Design review of a minibinder against FliT

The target was the flagellar protein FliT from Cohnella candidum. Its site was a largely helical surface, mixing aromatic and aliphatic side chains with charged ones, and the binder was a helical protein of 78 residues. All structures and effects on binding came from computational prediction, not measurement.

Target sequence: MIRSDVSVHDAFRRMIETSEAILELDLEEEEDAERLGALQARQVALRVHIERAWSSAYRNDPEIHALTEKAYESERQVNDRLKAARQMFSNHLSKIQVGSRMKNAYHHEYSQAEGYFFDRKK

Starting binder: MSDDDDDKEKFMAAMLAALSYQVDKFDEVSEKLDAILEKIDDDDDDDDDDDDDEYFDAFLEVIQSRGDEGLLEILSKL

Co-folded model of the target and the binder:
């Protein structure tokens, strides 16, 4: 929850700072993956604050325009980092599932204790 | 195989799902924004601040996209 006395300008600046903090994480570390969750929760709270505090007067504020563009660029950089992390996790998961796949072809009987299965005949 | 490998697999699967959801959502909205920005750049007749409202609204919409609610739910369970 963001305090009600935080300006919309400061909320955008905090979004940019939060994005920069996400870019410094090592998402292979579970501790940093938990921190990713906390930082993204802050971004949601900042967006809610901006929506709540928003006024049509901000449309004429050139500083808000500049902050919005910078916040977008920061989110784009985060997105690029998350794409790389997605590929990394996909690769790691595939290696784990290849080792498990020698067991048998998947059957529908086992639905909950086994984590993820990879059924690919041929 | 140990319970540790199951936990790692569950963690990696959850991270993959969360990251895929957020990345796909942001890319979809960002592509629409880029197309809008390209179209606005071609319009040179009237370089007035009033046209900046369309740029601003598009940027604001991308920032406020809803991809992260699903991400937060998944990550909060880790």
């Amino acid at each position: 929850m963001i305090r009600s006395d935080v300006s919309v300008h400061d909320a955008f600046r905090r979004m940019i700072e939060t994005s920069e903090a996400i870019l410094e994480l090592d998402l292979e570390e579970e501790e940093d993956a938990e921190r990713l969750g906390a930082l993204q929760a802050r971004q949601v709270a900042l967006r809610v604050h901006i929506e709540r505090a928003w006024s049509s007067a901000y449309r004429n504020d050139p500083e808000i325009h500049a902050l919005t563009e910078k916040a977008y660029e920061s989110e784009r950089q985060v997105n690029d980092r998350l794409k790389a992390a997605r590929q990394m996790f996909s690769n790691h998961l595939s290696k784990i599932q290849v080792g498990s796949r020698m067991k048998n072809a998947y059957h529908h009987e086992y639905s909950q204790a086994e984590g993820y299965f990879f059924d690919r005949k041929k | 195989m140990s319970d540790d490998d199951d936990d790692k697999e569950k963690f990696m699967a959850a991270m993959l799902a969360a990251l895929s959801y957020q990345v796909d959502k942001f890319d979809e909205v960002s592509e629409k924004l880029d197309a809008i920005l390209e179209k606005i750049d071609d319009d040179d007749d009237d370089d007035d601040d009033d046209d900046d409202d369309e740029y601003f609204d598009a940027f604001l919409e991308v920032i406020q996209s809803r991809g992260d609610e699903g991400l937060l739910e998944i990550l909060s369970k880790l």

Round 1 changed binder aspartate 6 to isoleucine and aspartate 53 to glutamine, and ranked level with the start, which remained the running best. Position 6 had no steady contact either way. Gln53 replaced a salt bridge to target Arg59 with a hydrogen bond, suggesting the charge was dispensable.

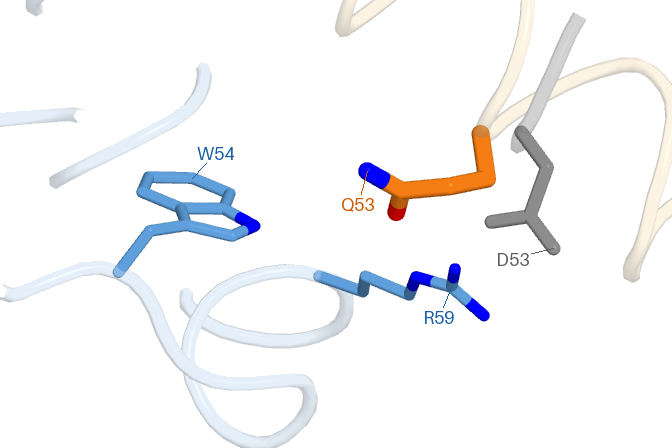
Aspartate 53 to glutamine near target Trp54 and Arg59, with the old binder overlaid on the new pose (old side chain gray, new orange, target blue). In every panel, a dashed line is a polar contact in that particular model; a bond that most other predictions lack is treated as absent in the text.

Round 2, alanine 14 to isoleucine, ranked higher and became the running best. Neither residue steadily touched the target, so any benefit was probably indirect. Elsewhere, binder Phe11, Leu60 and Leu78 gained contacts with target Glu28, Trp54 and Ala33, respectively.

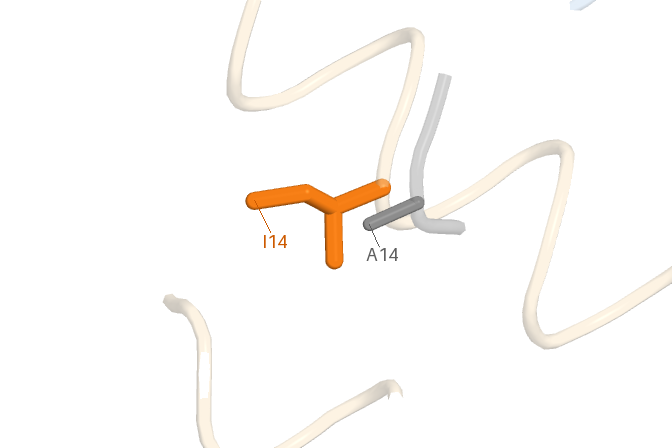
Alanine 14 to isoleucine, with no target residue close enough to draw.

In round 3, phenylalanine 56 to leucine left the ranking about the same and was not kept. Leucine still met target Trp54, Arg59 and Thr68, exchanging Ile64 for His65, so a smaller hydrophobic residue seemed sufficient.

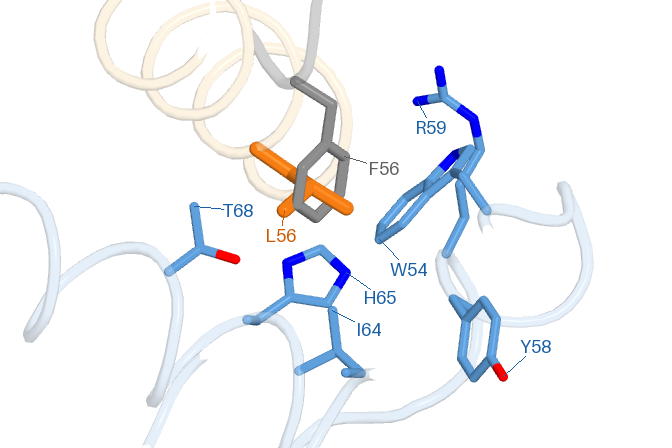
Phenylalanine 56 to leucine among target Trp54, Arg59, Ile64, His65 and Thr68.

Round 4 paired glutamine 22 to tyrosine with arginine 66 to tryptophan, tying the running best without replacing it. Position 22 stayed against target Leu82, and Trp66 reached target Met15. Both new residues hydrogen-bonded to target Glu75, perhaps offsetting its lost salt bridge with the arginine.

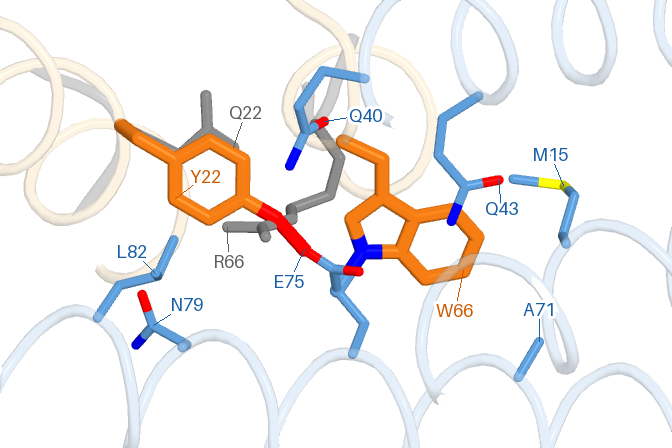
Glutamine 22 to tyrosine and arginine 66 to tryptophan near target Met15, Glu75 and Leu82.

Methionine 15 to isoleucine, in round 5, underperformed in silico and was dropped. Both residues touched target Ala33 and Phe89, but the binder lost contacts elsewhere with target Glu28, Leu36 and Ile96. The branched side chain may have fitted less easily than flexible methionine.

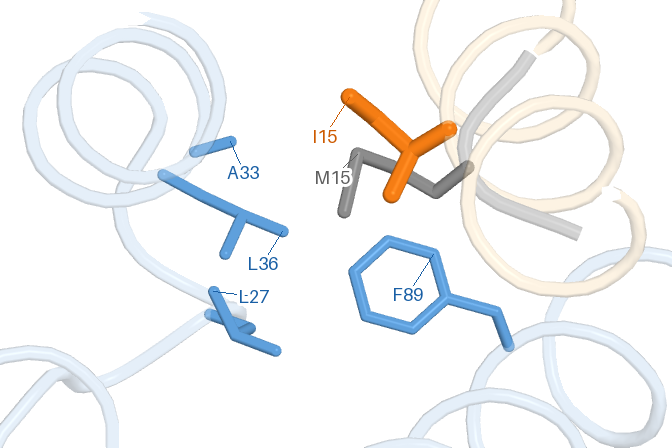
Methionine 15 to isoleucine beside target Leu27, Ala33, Leu36 and Phe89.

Round 6 combined leucine 33 to methionine with aspartate 52 to phenylalanine. It ranked far higher, and both were carried forward. Position 33 stayed on target Tyr72. Where Asp52 had only grazed target His65, Phe52 lay against Trp54, His65 and Thr68. Covering that partly aromatic patch with a ring plausibly helped, though this round did not separate the mutations.

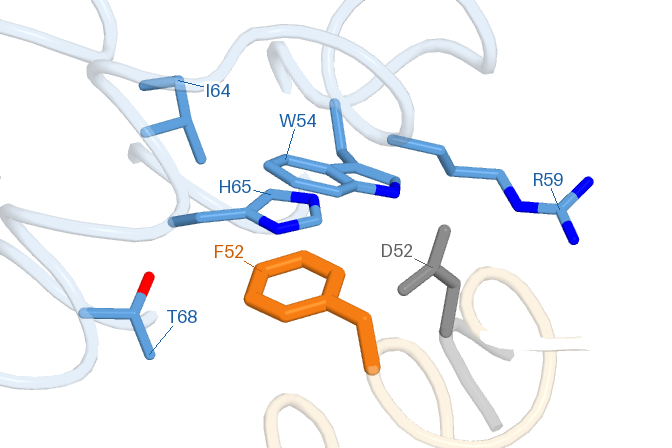
Aspartate 52 to phenylalanine near target Trp54, His65 and Thr68.

Round 7 changed aspartate 27 to glutamate and tyrosine 55 to phenylalanine, outperforming the running best in silico and replacing it. Glu27 kept the hydrogen bond to target Asn79 and salt bridge to Lys83, and its longer chain also rested against that lysine. Phe55 retained target Thr68, Glu69 and Tyr72 as neighbors. The added reach, the removed hydroxyl or both could explain the gain.

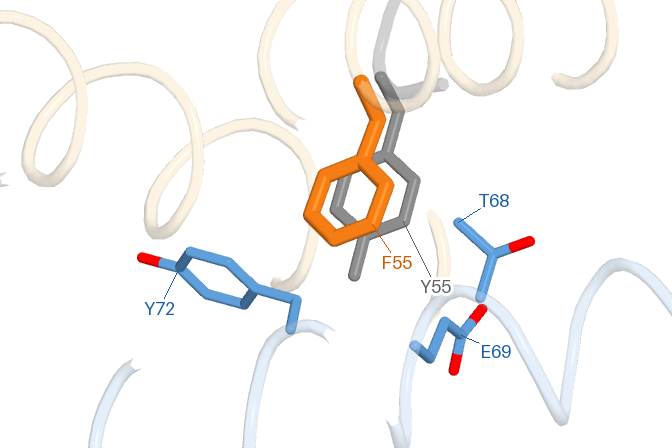
Tyrosine 55 to phenylalanine beside target Thr68, Glu69 and Tyr72.

In round 8, aspartate 41 to lysine with arginine 66 to glutamine ranked far lower and was discarded. Lys41 removed a like-charge pairing with target Glu69 but found no steady partner. Position 66 gave up target Gln40 and the Glu75 salt bridge for a backbone hydrogen bond with Arg47. Binder Phe52 also lost target Trp54, which may have contributed.

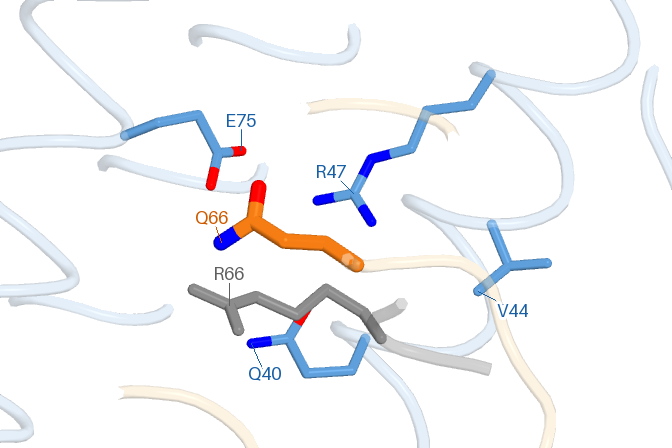
Arginine 66 to glutamine near target Gln40, Val44, Arg47 and Glu75.

Round 9 tried valine 62 to leucine with arginine 66 to glutamine. The ranking held steady, and neither was kept. Leu62 reached target Tyr72, whereas valine had no steady contact. Gln66 touched target Gln40 and Gln43 and hydrogen-bonded to Glu75, so a salt bridge appeared unnecessary in this combination.

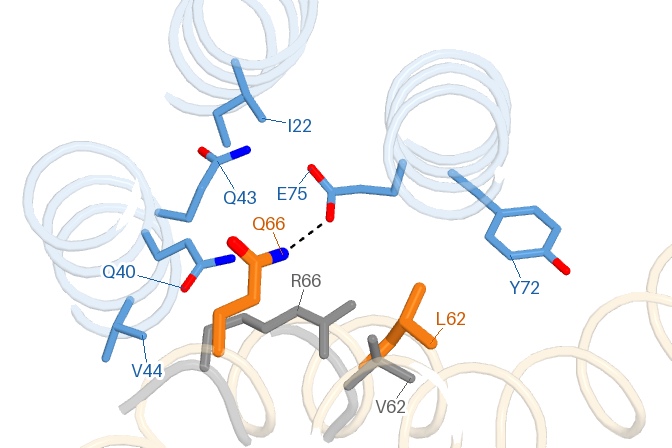
Valine 62 to leucine and arginine 66 to glutamine near target Gln40, Gln43, Tyr72 and Glu75.

Round 10 revisited phenylalanine 56 to leucine, which ranked level with the running best and was set aside. The ring now lay against target Phe12, Ile50 and Trp54. Leucine kept all but Ile50, apparently at little cost.

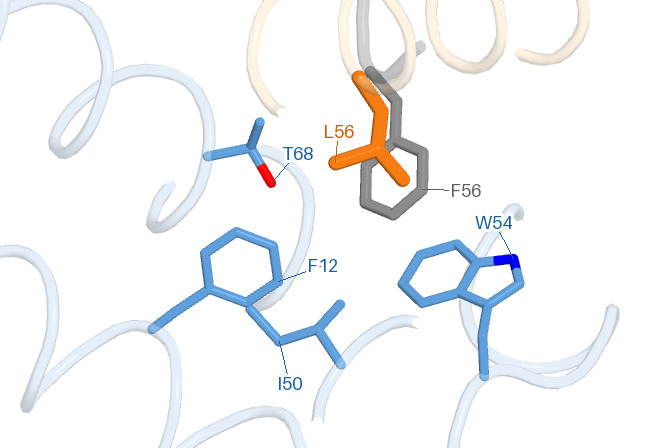
Phenylalanine 56 to leucine among target Phe12, Ile50, Trp54 and Thr68.

Round 11 joined phenylalanine 56 to leucine with aspartate 68 to serine, a pair expected to hurt binding and not retained. Leu56 again lost target Ile50, while binder position 68, in a loop, had no steady contact before or after. Since leucine alone was neutral, the serine or the combination seemed responsible, for reasons the contacts left unclear.

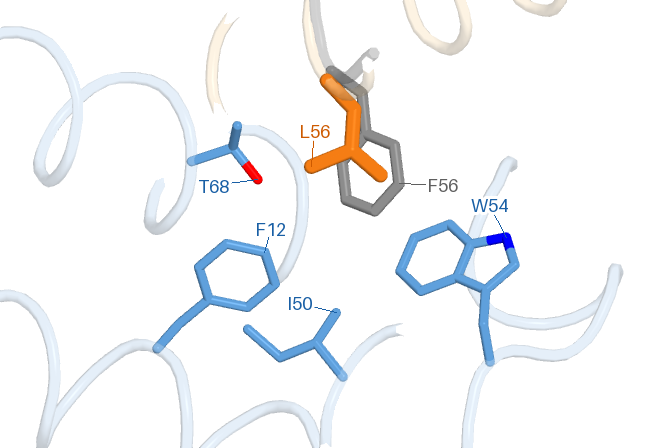
Phenylalanine 56 to leucine near target Phe12, Ile50 and Trp54.

In round 12, alanine 13 to aspartate with phenylalanine 55 to isoleucine made no clear difference to the ranking and was not adopted. Asp13 met target Leu93 more fully than alanine had. Ile55 kept target Tyr72 but lost Thr68 and Glu69, suggesting a ring was not essential.

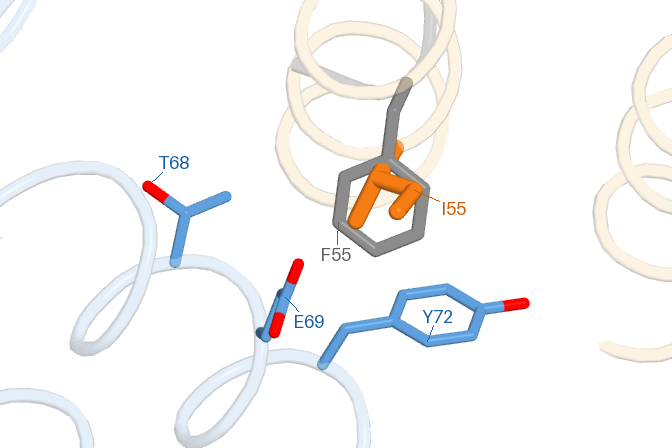
Phenylalanine 55 to isoleucine beside target Thr68, Glu69 and Tyr72.

Round 13, leucine 16 to tyrosine with aspartate 41 to asparagine, ranked about equally, so the running best stood. Tyr16 added target Leu93 to its position's contacts with Arg86 and Ser90. Asn41 removed the negative charge near target Glu69, with no evident net benefit.

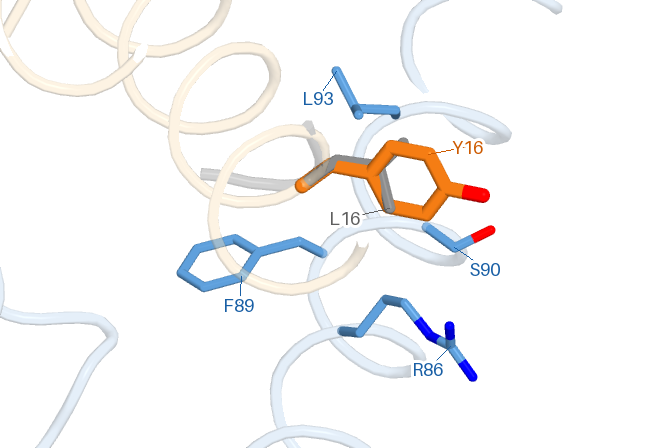
Leucine 16 to tyrosine near target Arg86, Phe89, Ser90 and Leu93.

Round 14 tested aspartate 41 to lysine alone, which was neutral in silico and not kept. Lysine only brushed target Glu69 and Glu73, forming no salt bridge. The drop in round 8 therefore probably involved binder Gln66 in that particular pairing.

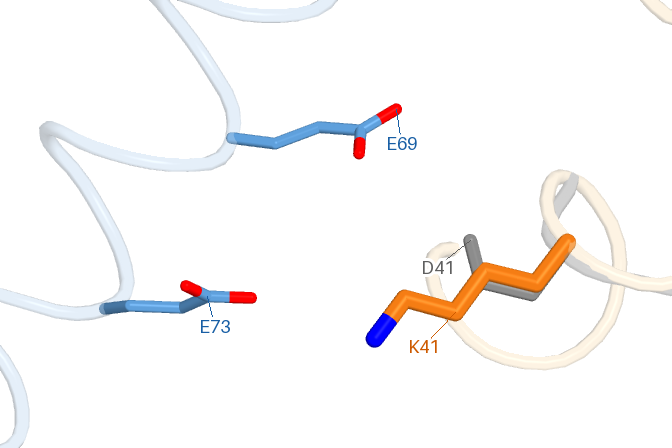
Aspartate 41 to lysine near target Glu69 and Glu73.

With phenylalanine 52 to glutamine, round 15 ranked far lower, and phenylalanine stayed. Glutamine lost the ring's seat on target Trp54, His65 and Thr68, merely skimming Arg59 and His65. This single mutation supported the inference that Phe52 had mattered in round 6.

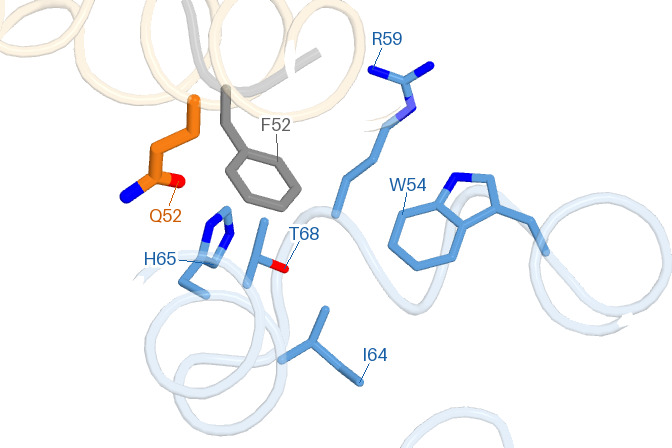
Phenylalanine 52 to glutamine near target Trp54, Arg59, His65 and Thr68.

Round 16 changed leucine 19 to methionine and arginine 66 to lysine. It underperformed heavily in silico and was dropped. Met19 kept target Leu82, Ala85 and Phe89 but traded Arg86 for Leu36. Lys66, although still positive, lost target Gln40 and the Glu75 salt bridge. Either mutation could have been responsible.

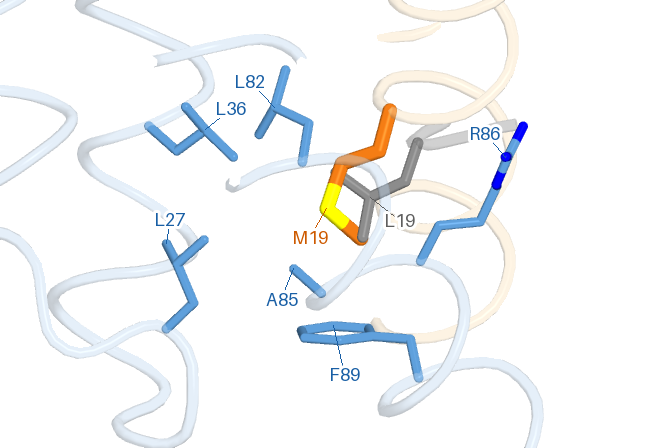
Leucine 19 to methionine among target Leu36, Leu82, Ala85, Arg86 and Phe89.

In round 17, methionine 1 to tryptophan with phenylalanine 55 to tyrosine ranked far lower and was rejected. Position 1 had no steady contact in either form. Tyr55 kept target Thr68 but lost Glu69 and Tyr72. Its hydroxyl may have fitted poorly, though tyrosine had made those contacts before round 7, and a role for binder Trp1 could not be excluded.

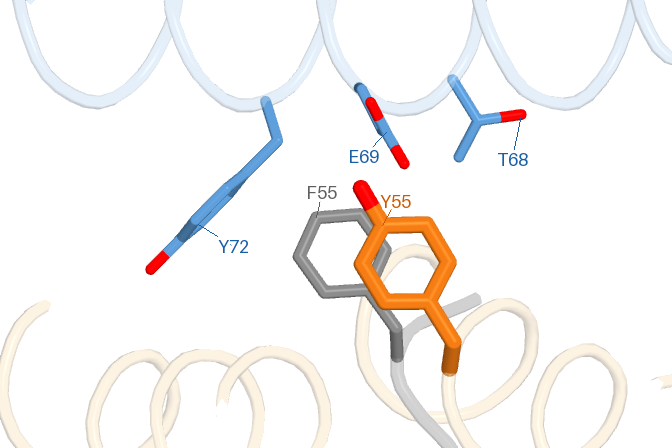
Phenylalanine 55 to tyrosine beside target Thr68, Glu69 and Tyr72.

The overall best came from round 7 and carried Ile14, Glu27, Met33, Phe52 and Phe55. It ranked far higher than the start, with a confidently predicted interface.

Final binder: MSDDDDDKEKFMAIMLAALSYQVDKFEEVSEKMDAILEKIDDDDDDDDDDDFDEFFDAFLEVIQSRGDEGLLEILSKL

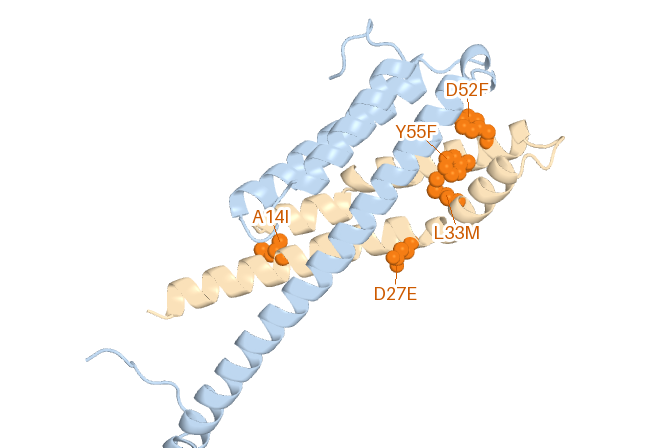
The final complex, with the target pale blue, the binder pale orange and side chains changed from the start as orange spheres.

The predictions favored two binder helices with broad hydrophobic faces. On the first, Phe11, Met12, Met15 and Leu19 surrounded target Phe89, while binder Phe26, Met33 and Leu37 met target Tyr72. On the second, the clearest preference was for phenylalanine at 52, against target Trp54, His65 and Thr68. Binder positions 55 and 56 suited nonpolar side chains, not necessarily aromatic, and Phe59 and Ile63 extended that face but were never varied. Isoleucine was favored over alanine at 14 despite lacking a steady contact.

Among polar contacts, the favored design linked binder Glu27 to target Asn79 and Lys83, and binder Arg66 to target Glu75. Replacements at 66 held their rank only when they still bonded to Glu75, although none was tested alone. Changing the charge at binder position 41 offered no gain. The predictions argued against aspartate or glutamine at 52 and isoleucine at 15 and, less certainly because they came in pairs, against methionine at 19, tyrosine at 55, lysine at 66 and serine at 68.